Tuning a minibinder against a Paenibacillaceae inclusion body protein

The surface covered by this binder was a patch of beta strands and neighbouring loops, with aromatic and aliphatic side chains among polar and charged ones. It belonged to an inclusion body protein from Paenibacillaceae, and the sequence used may be just one domain of it. The structures and outcomes here were all computed, with no affinity measurements behind them.

Target sequence: MTTRALDMRISEHMSGLGSAIEYVYVNPILIGDLGIQTSSIVGTPDANKVRIWLSGSVTFYKAFDTPDETSVTVVIERNGNGILGSGTLIYESQVRPGPIESTASTISITAGDFPDIPTVSNGQIRYSLFIYSDLEVGRNGIWMVNAAFNGIAFAG

Starting binder, 67 residues: GVEAAIAALPNATQAEVEATFLALLRKAKRTGSDEDYRATYKYFIHANLRGFDTDKLTEMYYEVKNE

A model of the two together, with the target as the first chain:
Amino acid sequence: MTTRALDMRISEHMSGLGSAIEYVYVNPILIGDLGIQTSSIVGTPDANKVRIWLSGSVTFYKAFDTPDETSVTVVIERNGNGILGSGTLIYESQVRPGPIESTASTISITAGDFPDIPTVSNGQIRYSLFIYSDLEVGRNGIWMVNAAFNGIAFAG
Amino acid sequence: GVEAAIAALPNATQAEVEATFLALLRKAKRTGSDEDYRATYKYFIHANLRGFDTDKLTEMYYEVKNE
């Protein structure tokens, strides 16, 4: 039995570079959302051998006069309702861009999931990507210009 | 406005970008407006994405701030 692809989904947020800038503060933003289809494997011998490969990136700038200690956090949850904290935590990463103001910073995401048979048996698994910073709403801060979020389900 | 300045970036020189950024920045300082500072930084981001020297723009920002 060899590994095979079941489904692939792509979610892009602000795909036109810099055309729509979104400000990142303490209130989390849903920036990626995938519905990975698993119905074809339900009830088969391989239903307990599903593996999910998640990848993506987020590109942002730290504006002038924003503290060097500022942090930016990305989180992936499984089977939530689009609100951070409503799902199962799959991945969390934090960066501090420090004094970098003249160019962008990027968070690269590589994560995996090994859903159990009950989760696979729902026929679809939702993965949601969120971003937030430690900044209160203000004039400057973290300015997100692009995000990508992809998922591939395999069996075998 | 800033959208027209952003649209002009493909044909702009570094000197033109610096002049435009300075004008946006000086307007923001005069008004004290969050909207004007955001427009200034939006232009900065687009200039960076086009490969202009934004280290120079950062230097200009702090020079104007400290006047």
């Amino acid at each position: 039995m060899t590994t095979r692809a079941l489904d692939m989904r792509i979610s892009e947020h602000m795909s036109g570079l810099g055309s729509a800038i979104e400000y990142v503060y303490v209130n989390p933003i849903l920036i990626g959302d995938l519905g990975i289809q698993t119905s074809s494997i339900v009830g088969t011998p391989d239903a307990n051998k599903v593996r999910i490969w998640l990848s993506g990136s987020v590109t942002f700038y730290k504006a002038f006069d924003t503290p060097d200690e500022t942090s930016v956090t990305v989180v992936i949850e499984r089977n939530g309702n689009g609100i951070l904290g409503s799902g199962t935590l799959i991945y969390e990463s934090q960066v501090r861009p420090g004094p970098i103001e003249s160019t962008a910073s990027t968070i690269s995401i590589t994560a995996g999931d090994f859903p159990d048979i009950p989760t696979v048996s729902n026929g679809q698994i939702r993965y949601s990507l969120f971003i937030y910073s430690d900044l209160e709403v203000g004039r400057n801060g973290i300015w997100m210009v692009n995000a990508a979020f992809n998922g591939i389900a395999f069996a075998g | 406005g800033v959208e027209a300045a952003i649209a002009a970036l493909p044909n702009a020189t570094q000197a033109e970008v610096e002049a435009t950024f300075l004008a946006l920045l000086r307007k923001a300082k005069r008004t004290g407006s969050d909207e004007d500072y955001r427009a200034t930084y939006k232009y900065f981001i687009h200039a960076n994405l086009r490969g202009f020297d934004t280290d120079k723009l950062t230097e200009m920002y702090y020079e104007v701030k400290n006047e």

The binder faced the target mainly with its third and fourth helices. A script chose the edits, and each variant was made from and compared with the best design so far, called the current lead.

The first variant, binder Tyr62 to Lys in helix 4, gave a loss in predicted affinity. The tyrosine had rested against target Phe64 and hydrogen bonded to target Glu101. Lysine might have paired with that glutamate, but it found no lasting contact, and binder Thr58 also lost its hydrogen bond to target Ser102. A flexible, charged chain was apparently a poor substitute for the ring.

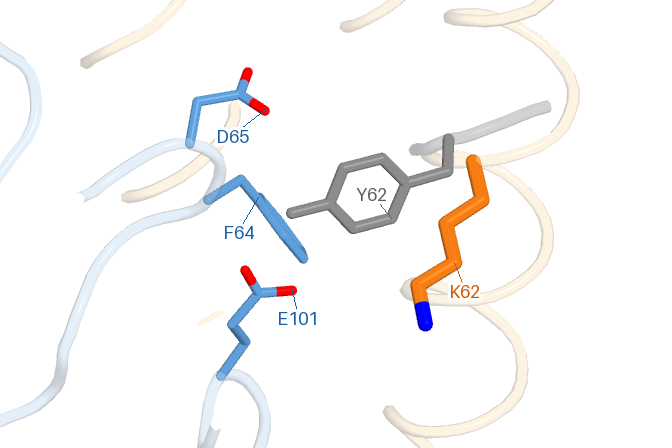
Binder Tyr62 to Lys, with the old side chain in gray, the new one in orange, and target Phe64, Asp65 and Glu101 in blue. These views use one predicted model apiece and draw its polar contacts as dashes; some don't hold up in repeat predictions, and the text doesn't count them.

Changing binder Asp55 to Glu, also in helix 4, improved predicted binding. Aspartate had hydrogen bonded to target Ser102, whereas the longer glutamate lay against it, and binder Phe44 and Tyr62 both gained packing with target Glu101. The benefit may have come from a closer fit along that loop. This variant became the current lead.

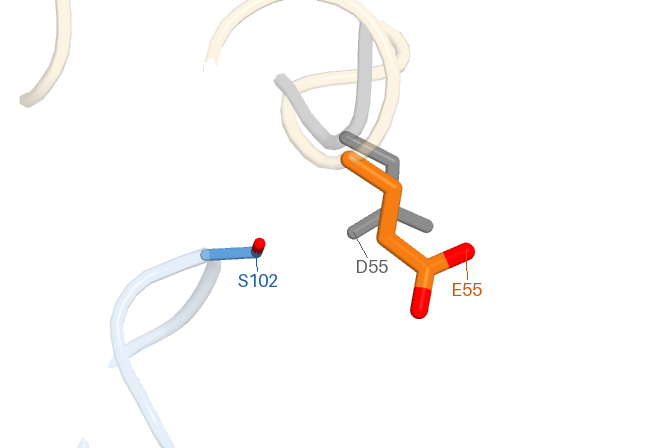
Binder Asp55 to Glu beside target Ser102.

Binder Phe44 to Leu, in helix 3, was predicted to be highly detrimental. The phenyl ring had touched target Phe64, Glu101 and Ser102, bridging separate loops. With leucine, the binder could not be placed reliably, so there were no new contacts to read. The smaller side chain may have been unable to span that gap.

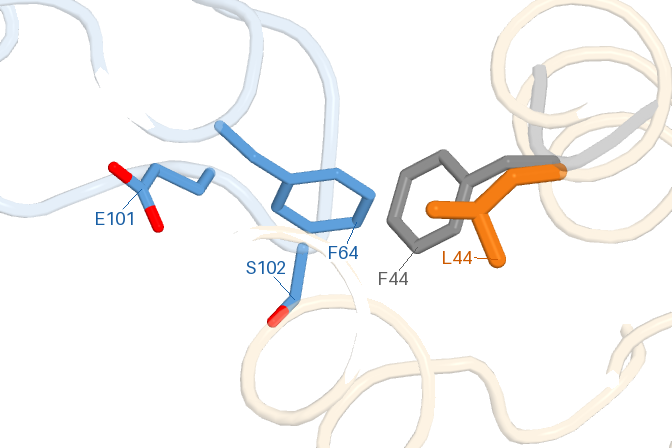
Binder Phe44 to Leu, laid onto the earlier design's pose, with target Phe64, Glu101 and Ser102.

With Tyr41 to Met in helix 3, the binder was modelled as looser than the current lead. Methionine kept the contacts with target Ala63, Phe64 and Trp143. However, it did not reach target Tyr61, and it had no hydroxyl to bond with the backbone of target Lys62. Those losses plausibly accounted for the drop.

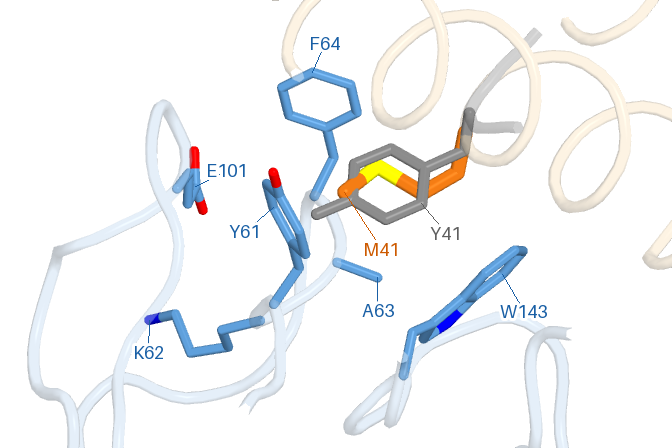
Binder Tyr41 to Met among target Tyr61, Lys62, Ala63, Phe64 and Trp143.

Binder Lys42 to Glu, in helix 3, left predicted affinity about level and was not kept. Both side chains leaned on target Ile21, presumably through their methylene groups, which would explain why reversing the charge mattered so little.

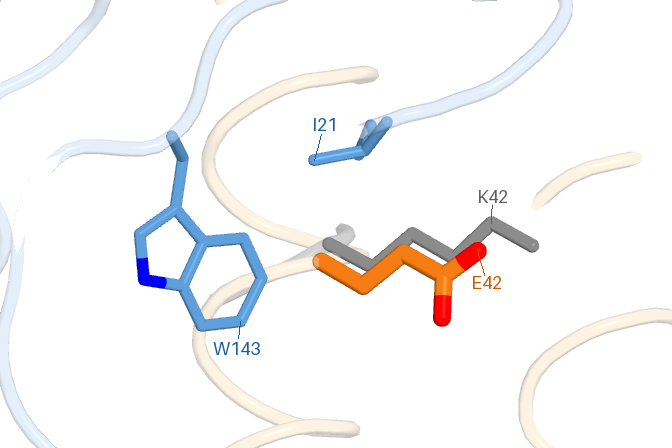
Binder Lys42 to Glu near target Ile21 and Trp143.

The computed effect of binder Ile45 to Leu, in helix 3, was to reduce binding. Leucine retained target Tyr61, Trp143 and Val145 and added Ile21. Its neighbours gained some contacts too, but binder Arg38 lost its hold on target Tyr25 and Trp143, and binder Tyr41 came away from target Tyr61. Moving the side chain's branch point seemed to disturb the surrounding fit, even with hydrophobicity preserved.

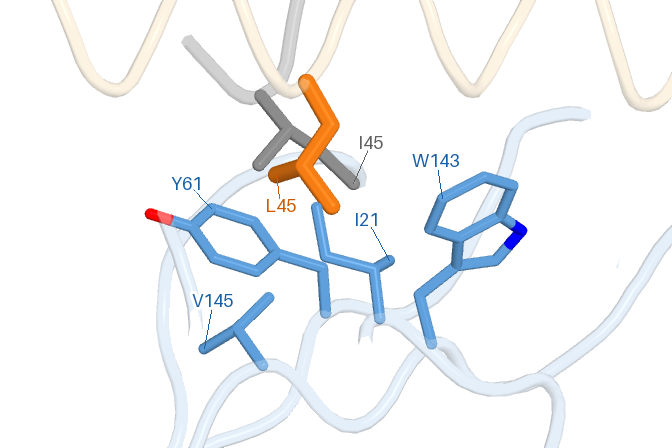
Binder Ile45 to Leu with target Ile21, Tyr61, Trp143 and Val145.

Editing the binder's own Tyr61 to Met, in helix 4, was expected to do serious harm to binding. This tyrosine had lain against target Phe64 and Asp65 and hydrogen bonded to the aspartate. No trustworthy arrangement emerged for the variant, suggesting that a hydrophobic chain could not stand in for the ring and its hydroxyl.

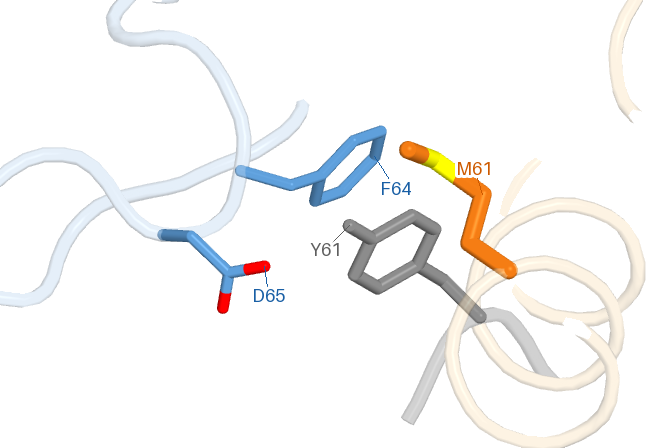
Binder Tyr61 to Met next to target Phe64 and Asp65.

Binder Tyr61 to Glu came out far looser than the current lead in the prediction. Again the complex had no dependable geometry. Glutamate removed the ring and would have put a negative charge near target Asp65, so repulsion may have added to the lost packing.

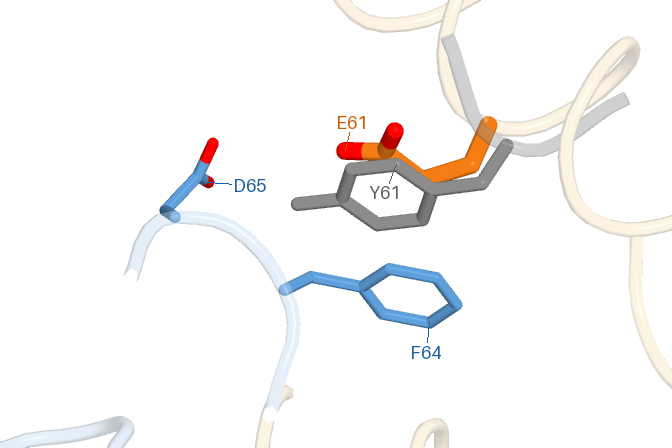
Binder Tyr61 to Glu next to target Phe64 and Asp65.

A variant combining binder Thr40 to Met and Tyr41 to Met, both in helix 3, gave a gain in predicted affinity. Thr40 had made no stable contact, but Met40 reached target Phe64. Met41 again touched target Ala63, Phe64 and Trp143, while binder Tyr37 gained a hydrogen bond to the backbone of target Phe64 and contact with Asn140.

Since Tyr41 to Met alone had hurt this same lead, the difference pointed to Met40, probably through better burial of target Phe64. Met40 was never tried with Tyr41, so whether it needed the second methionine stayed unknown. Both edits joined Glu55 in the current lead.

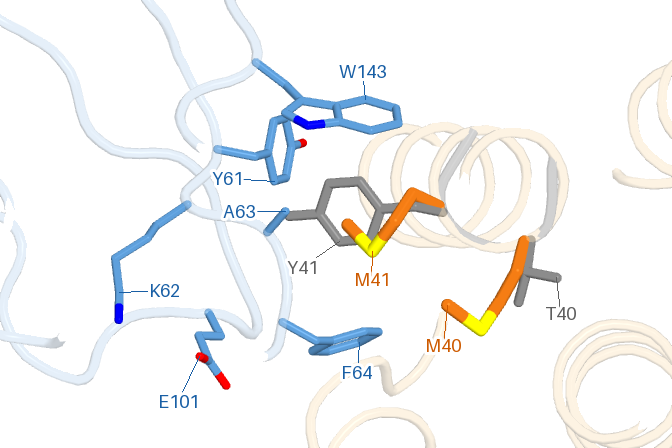
Binder Thr40 to Met and Tyr41 to Met among target Tyr61, Lys62, Ala63, Phe64 and Trp143.

Together, binder Asn48 to Tyr in helix 3 and Thr54 to His in helix 4 sharply reduced modelled binding. Both original residues had hydrogen bonded to the backbone of target Ser102, and Asn48 also to target Tyr61. The new tyrosine touched target Tyr61 and Thr103, and the histidine touched Ser102, but those hydrogen bonds were gone. Bulk seemed a poor trade for small polar groups, though neither edit could be blamed separately.

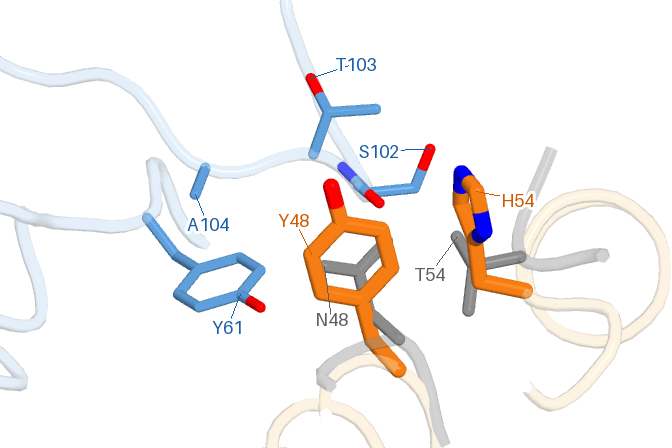
Binder Asn48 to Tyr and Thr54 to His with target Tyr61, Ser102, Thr103 and Ala104.

Binder Met41 to Lys with Leu49 to Arg, both in helix 3, was predicted to be strongly detrimental. Met41 had sat against target Ala63, Phe64 and Trp143, and Leu49 against target Leu17. The variant could not be positioned with confidence. Each edit brought a charge to a nonpolar contact, where shedding water is costly, and either or both could have been responsible.

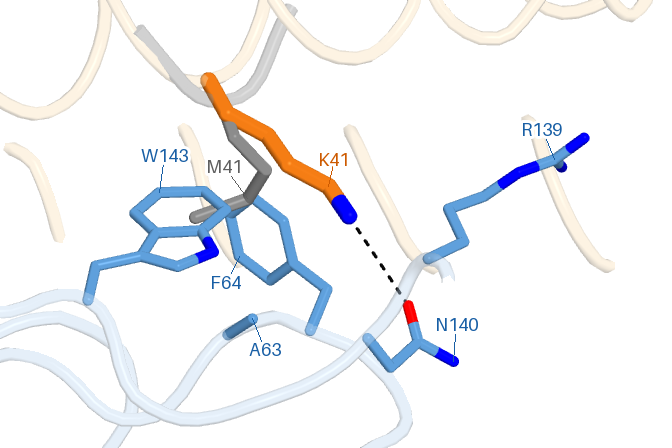
Binder Met41 to Lys with target Ala63, Phe64, Arg139, Asn140 and Trp143.

With Ile45 to Val and Asn48 to Glu in helix 3, the binder was computed to be on par with the current lead, which stayed in place. Valine kept target Tyr61 and exchanged Trp143 for Ile21. Glutamate preserved the hydrogen bond to target Tyr61, lost the one to the Ser102 backbone and touched Thr103. Both edits may have been tolerated, or their effects may have cancelled.

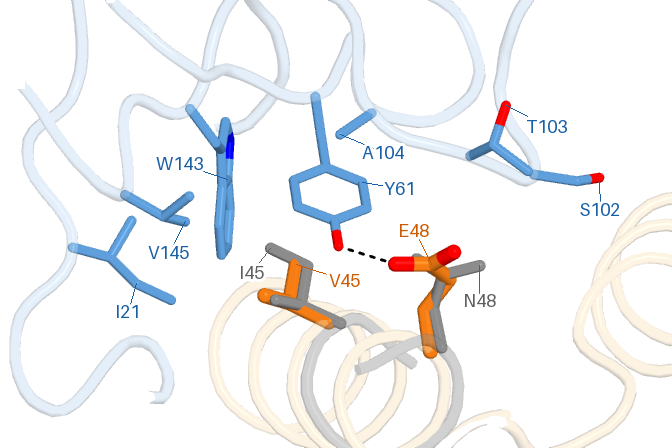
Binder Ile45 to Val and Asn48 to Glu with target Ile21, Tyr61, Ser102, Thr103 and Trp143.

Binder Ala4 to Glu gave roughly equal predicted affinity and was not carried forward. The position lay in helix 1, away from the interface, and neither side chain engaged the target.

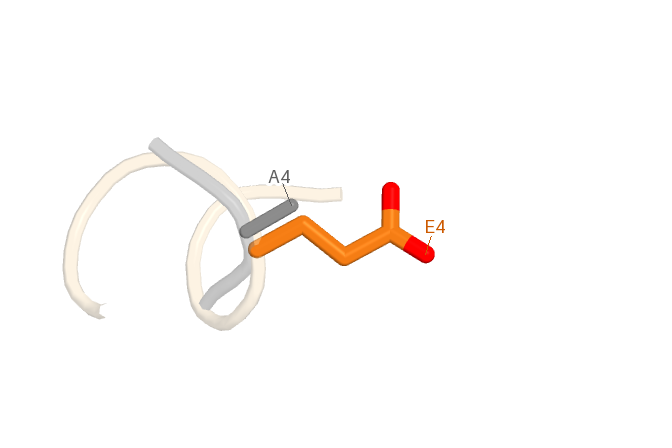
Binder Ala4 to Glu, with no target residue close enough to draw.

Pairing binder Tyr37 to Gln with Met41 to Leu, both in helix 3, greatly reduced predicted binding. Tyr37 had contacted target Arg139, Asn140 and Trp143 and bonded to the backbone of Phe64, whereas glutamine only grazed Asn140. Leucine kept target Phe64 and Trp143 but lost Ala63. The contacts changed more at position 37, although this variant could not separate the two effects.

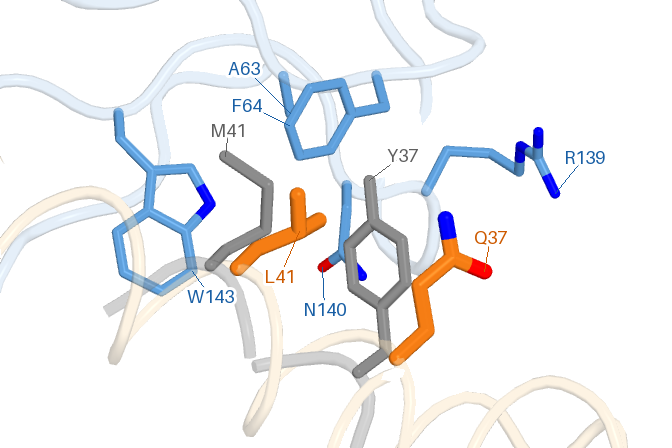
Binder Tyr37 to Gln and Met41 to Leu among target Ala63, Phe64, Arg139, Asn140 and Trp143.

Binder Lys42 to Leu was expected to be neutral for binding, and the current lead stood. Leucine met target Ile21 just as lysine and glutamate had. With positive, negative and nonpolar side chains all faring alike, this position seemed to need little more than a few carbons.

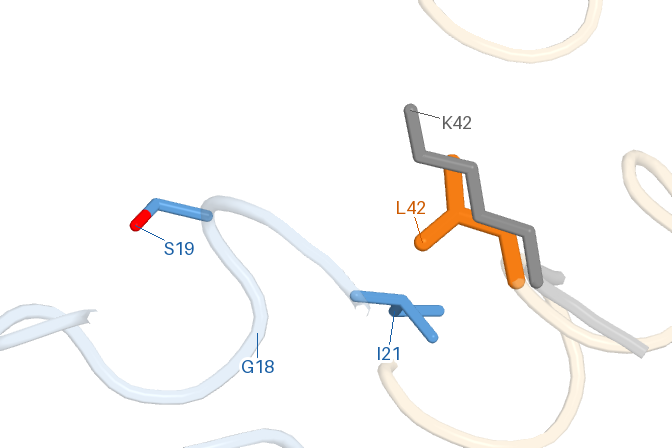
Binder Lys42 to Leu near target Gly18, Ser19 and Ile21.

Met41 to Gly gave a binder modelled as much looser than the current lead. Methionine's packing against target Ala63, Phe64 and Trp143 shrank to a faint brush with Trp143, and binder Tyr37, Arg38 and Phe44 lost contacts as well. Glycine probably left a cavity, and its flexibility may also have weakened helix 3.

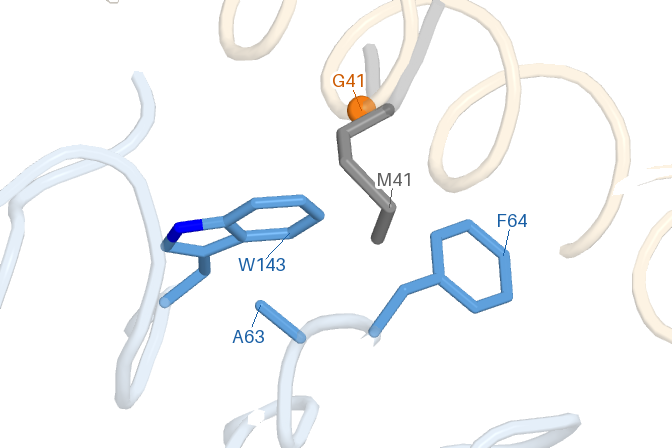
Binder Met41 to Gly facing target Ala63, Phe64 and Trp143.

Binder Ser33 to Ala, in the loop before helix 3, together with Tyr37 to Glu gave a large loss in predicted affinity. Serine's marginal contact with target Arg139 disappeared, and glutamate only skimmed target Phe64 and Asn140, without the tyrosine's packing or hydrogen bond. Losing Tyr37 was again a plausible cause, but it was not tested alone.

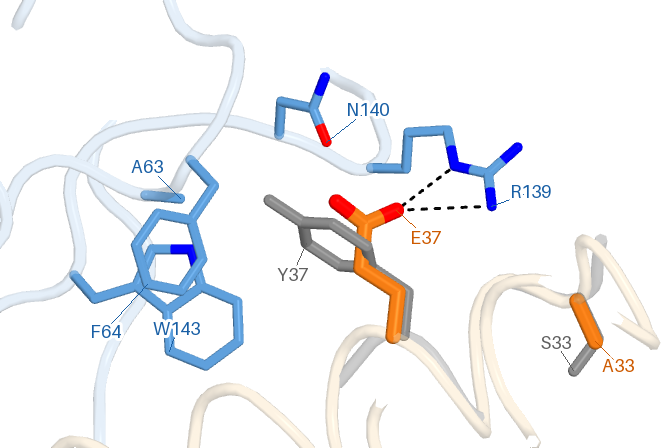
Binder Ser33 to Ala and Tyr37 to Glu with target Phe64, Arg139, Asn140 and Trp143.

Changing binder Tyr61 to His reduced computed binding. Histidine stayed against target Phe64 but lost the packing and hydrogen bond with Asp65, and binder Tyr62 slipped off target Phe64. The penalty was milder than methionine or glutamate had incurred on an earlier lead, suggesting that a smaller ring could do part of the job.

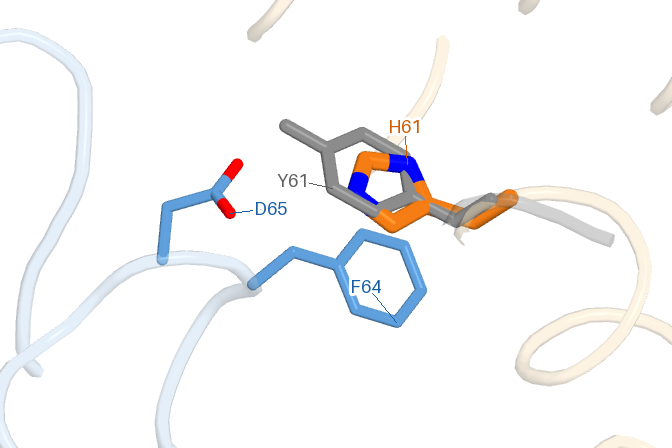
Binder Tyr61 to His beside target Phe64 and Asp65.

Binder Tyr62 to Arg was predicted to be detrimental. Arginine formed a salt bridge with target Glu101, but gave up the tyrosine's packing against target Phe64 and its hydrogen bond to the Asp65 backbone. As with lysine, a complementary charge apparently did not make up for the ring.

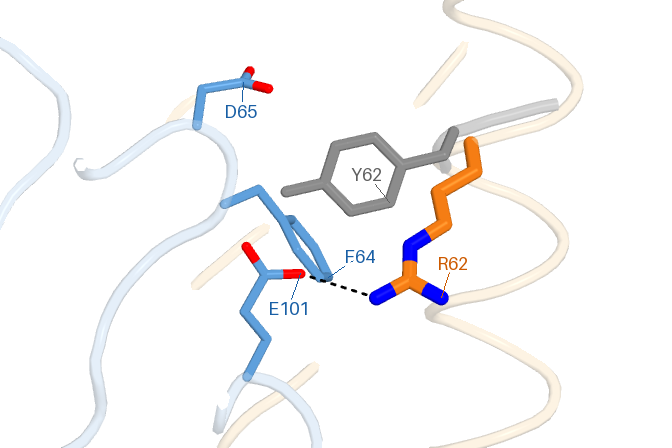
Binder Tyr62 to Arg with target Phe64, Asp65 and Glu101.

The best design overall carried Thr40 to Met, Tyr41 to Met and Asp55 to Glu. It was predicted to bind far better than the starting binder, with a confidently modelled interface.

Final sequence: GVEAAIAALPNATQAEVEATFLALLRKAKRTGSDEDYRAMMKYFIHANLRGFDTEKLTEMYYEVKNE

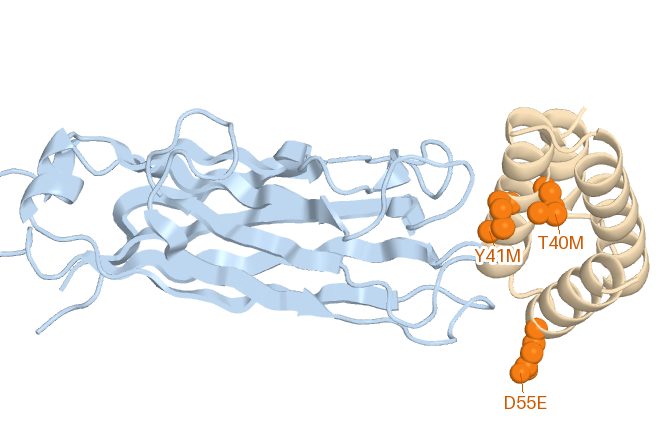
The whole final complex, with the target in pale blue, the binder in pale orange, and binder Met40, Met41 and Glu55 as orange spheres.

For this target, the predictions favored surrounding its Phe64 with large aromatic and nonpolar side chains. On the binder, that meant phenylalanine at 44, methionine at 40, and tyrosines at 61 and 62, which also hydrogen bonded to target Asp65 and Glu101. Toward target Trp143 and Tyr61, they favored a substantial nonpolar side chain at binder position 41, a beta-branched one at 45, and probably tyrosine at 37. Along the target's Ser102 loop, glutamate was preferred to aspartate at binder position 55, and paired edits suggested keeping hydrogen bonding groups at 48 and 54. Binder Asp34 and Lys65 formed salt bridges with target Arg139 and Asp65, but their worth went untested, while binder positions 4 and 42 tolerated what was tried.

The predictions argued against trading the binder's rings at 44, 61 and 62 for smaller or charged residues, against glycine at 41, and against leucine at 45. Less certainly, because those edits came in pairs, they also disfavored positive charges at 41 and 49 and bulky rings at 48 and 54.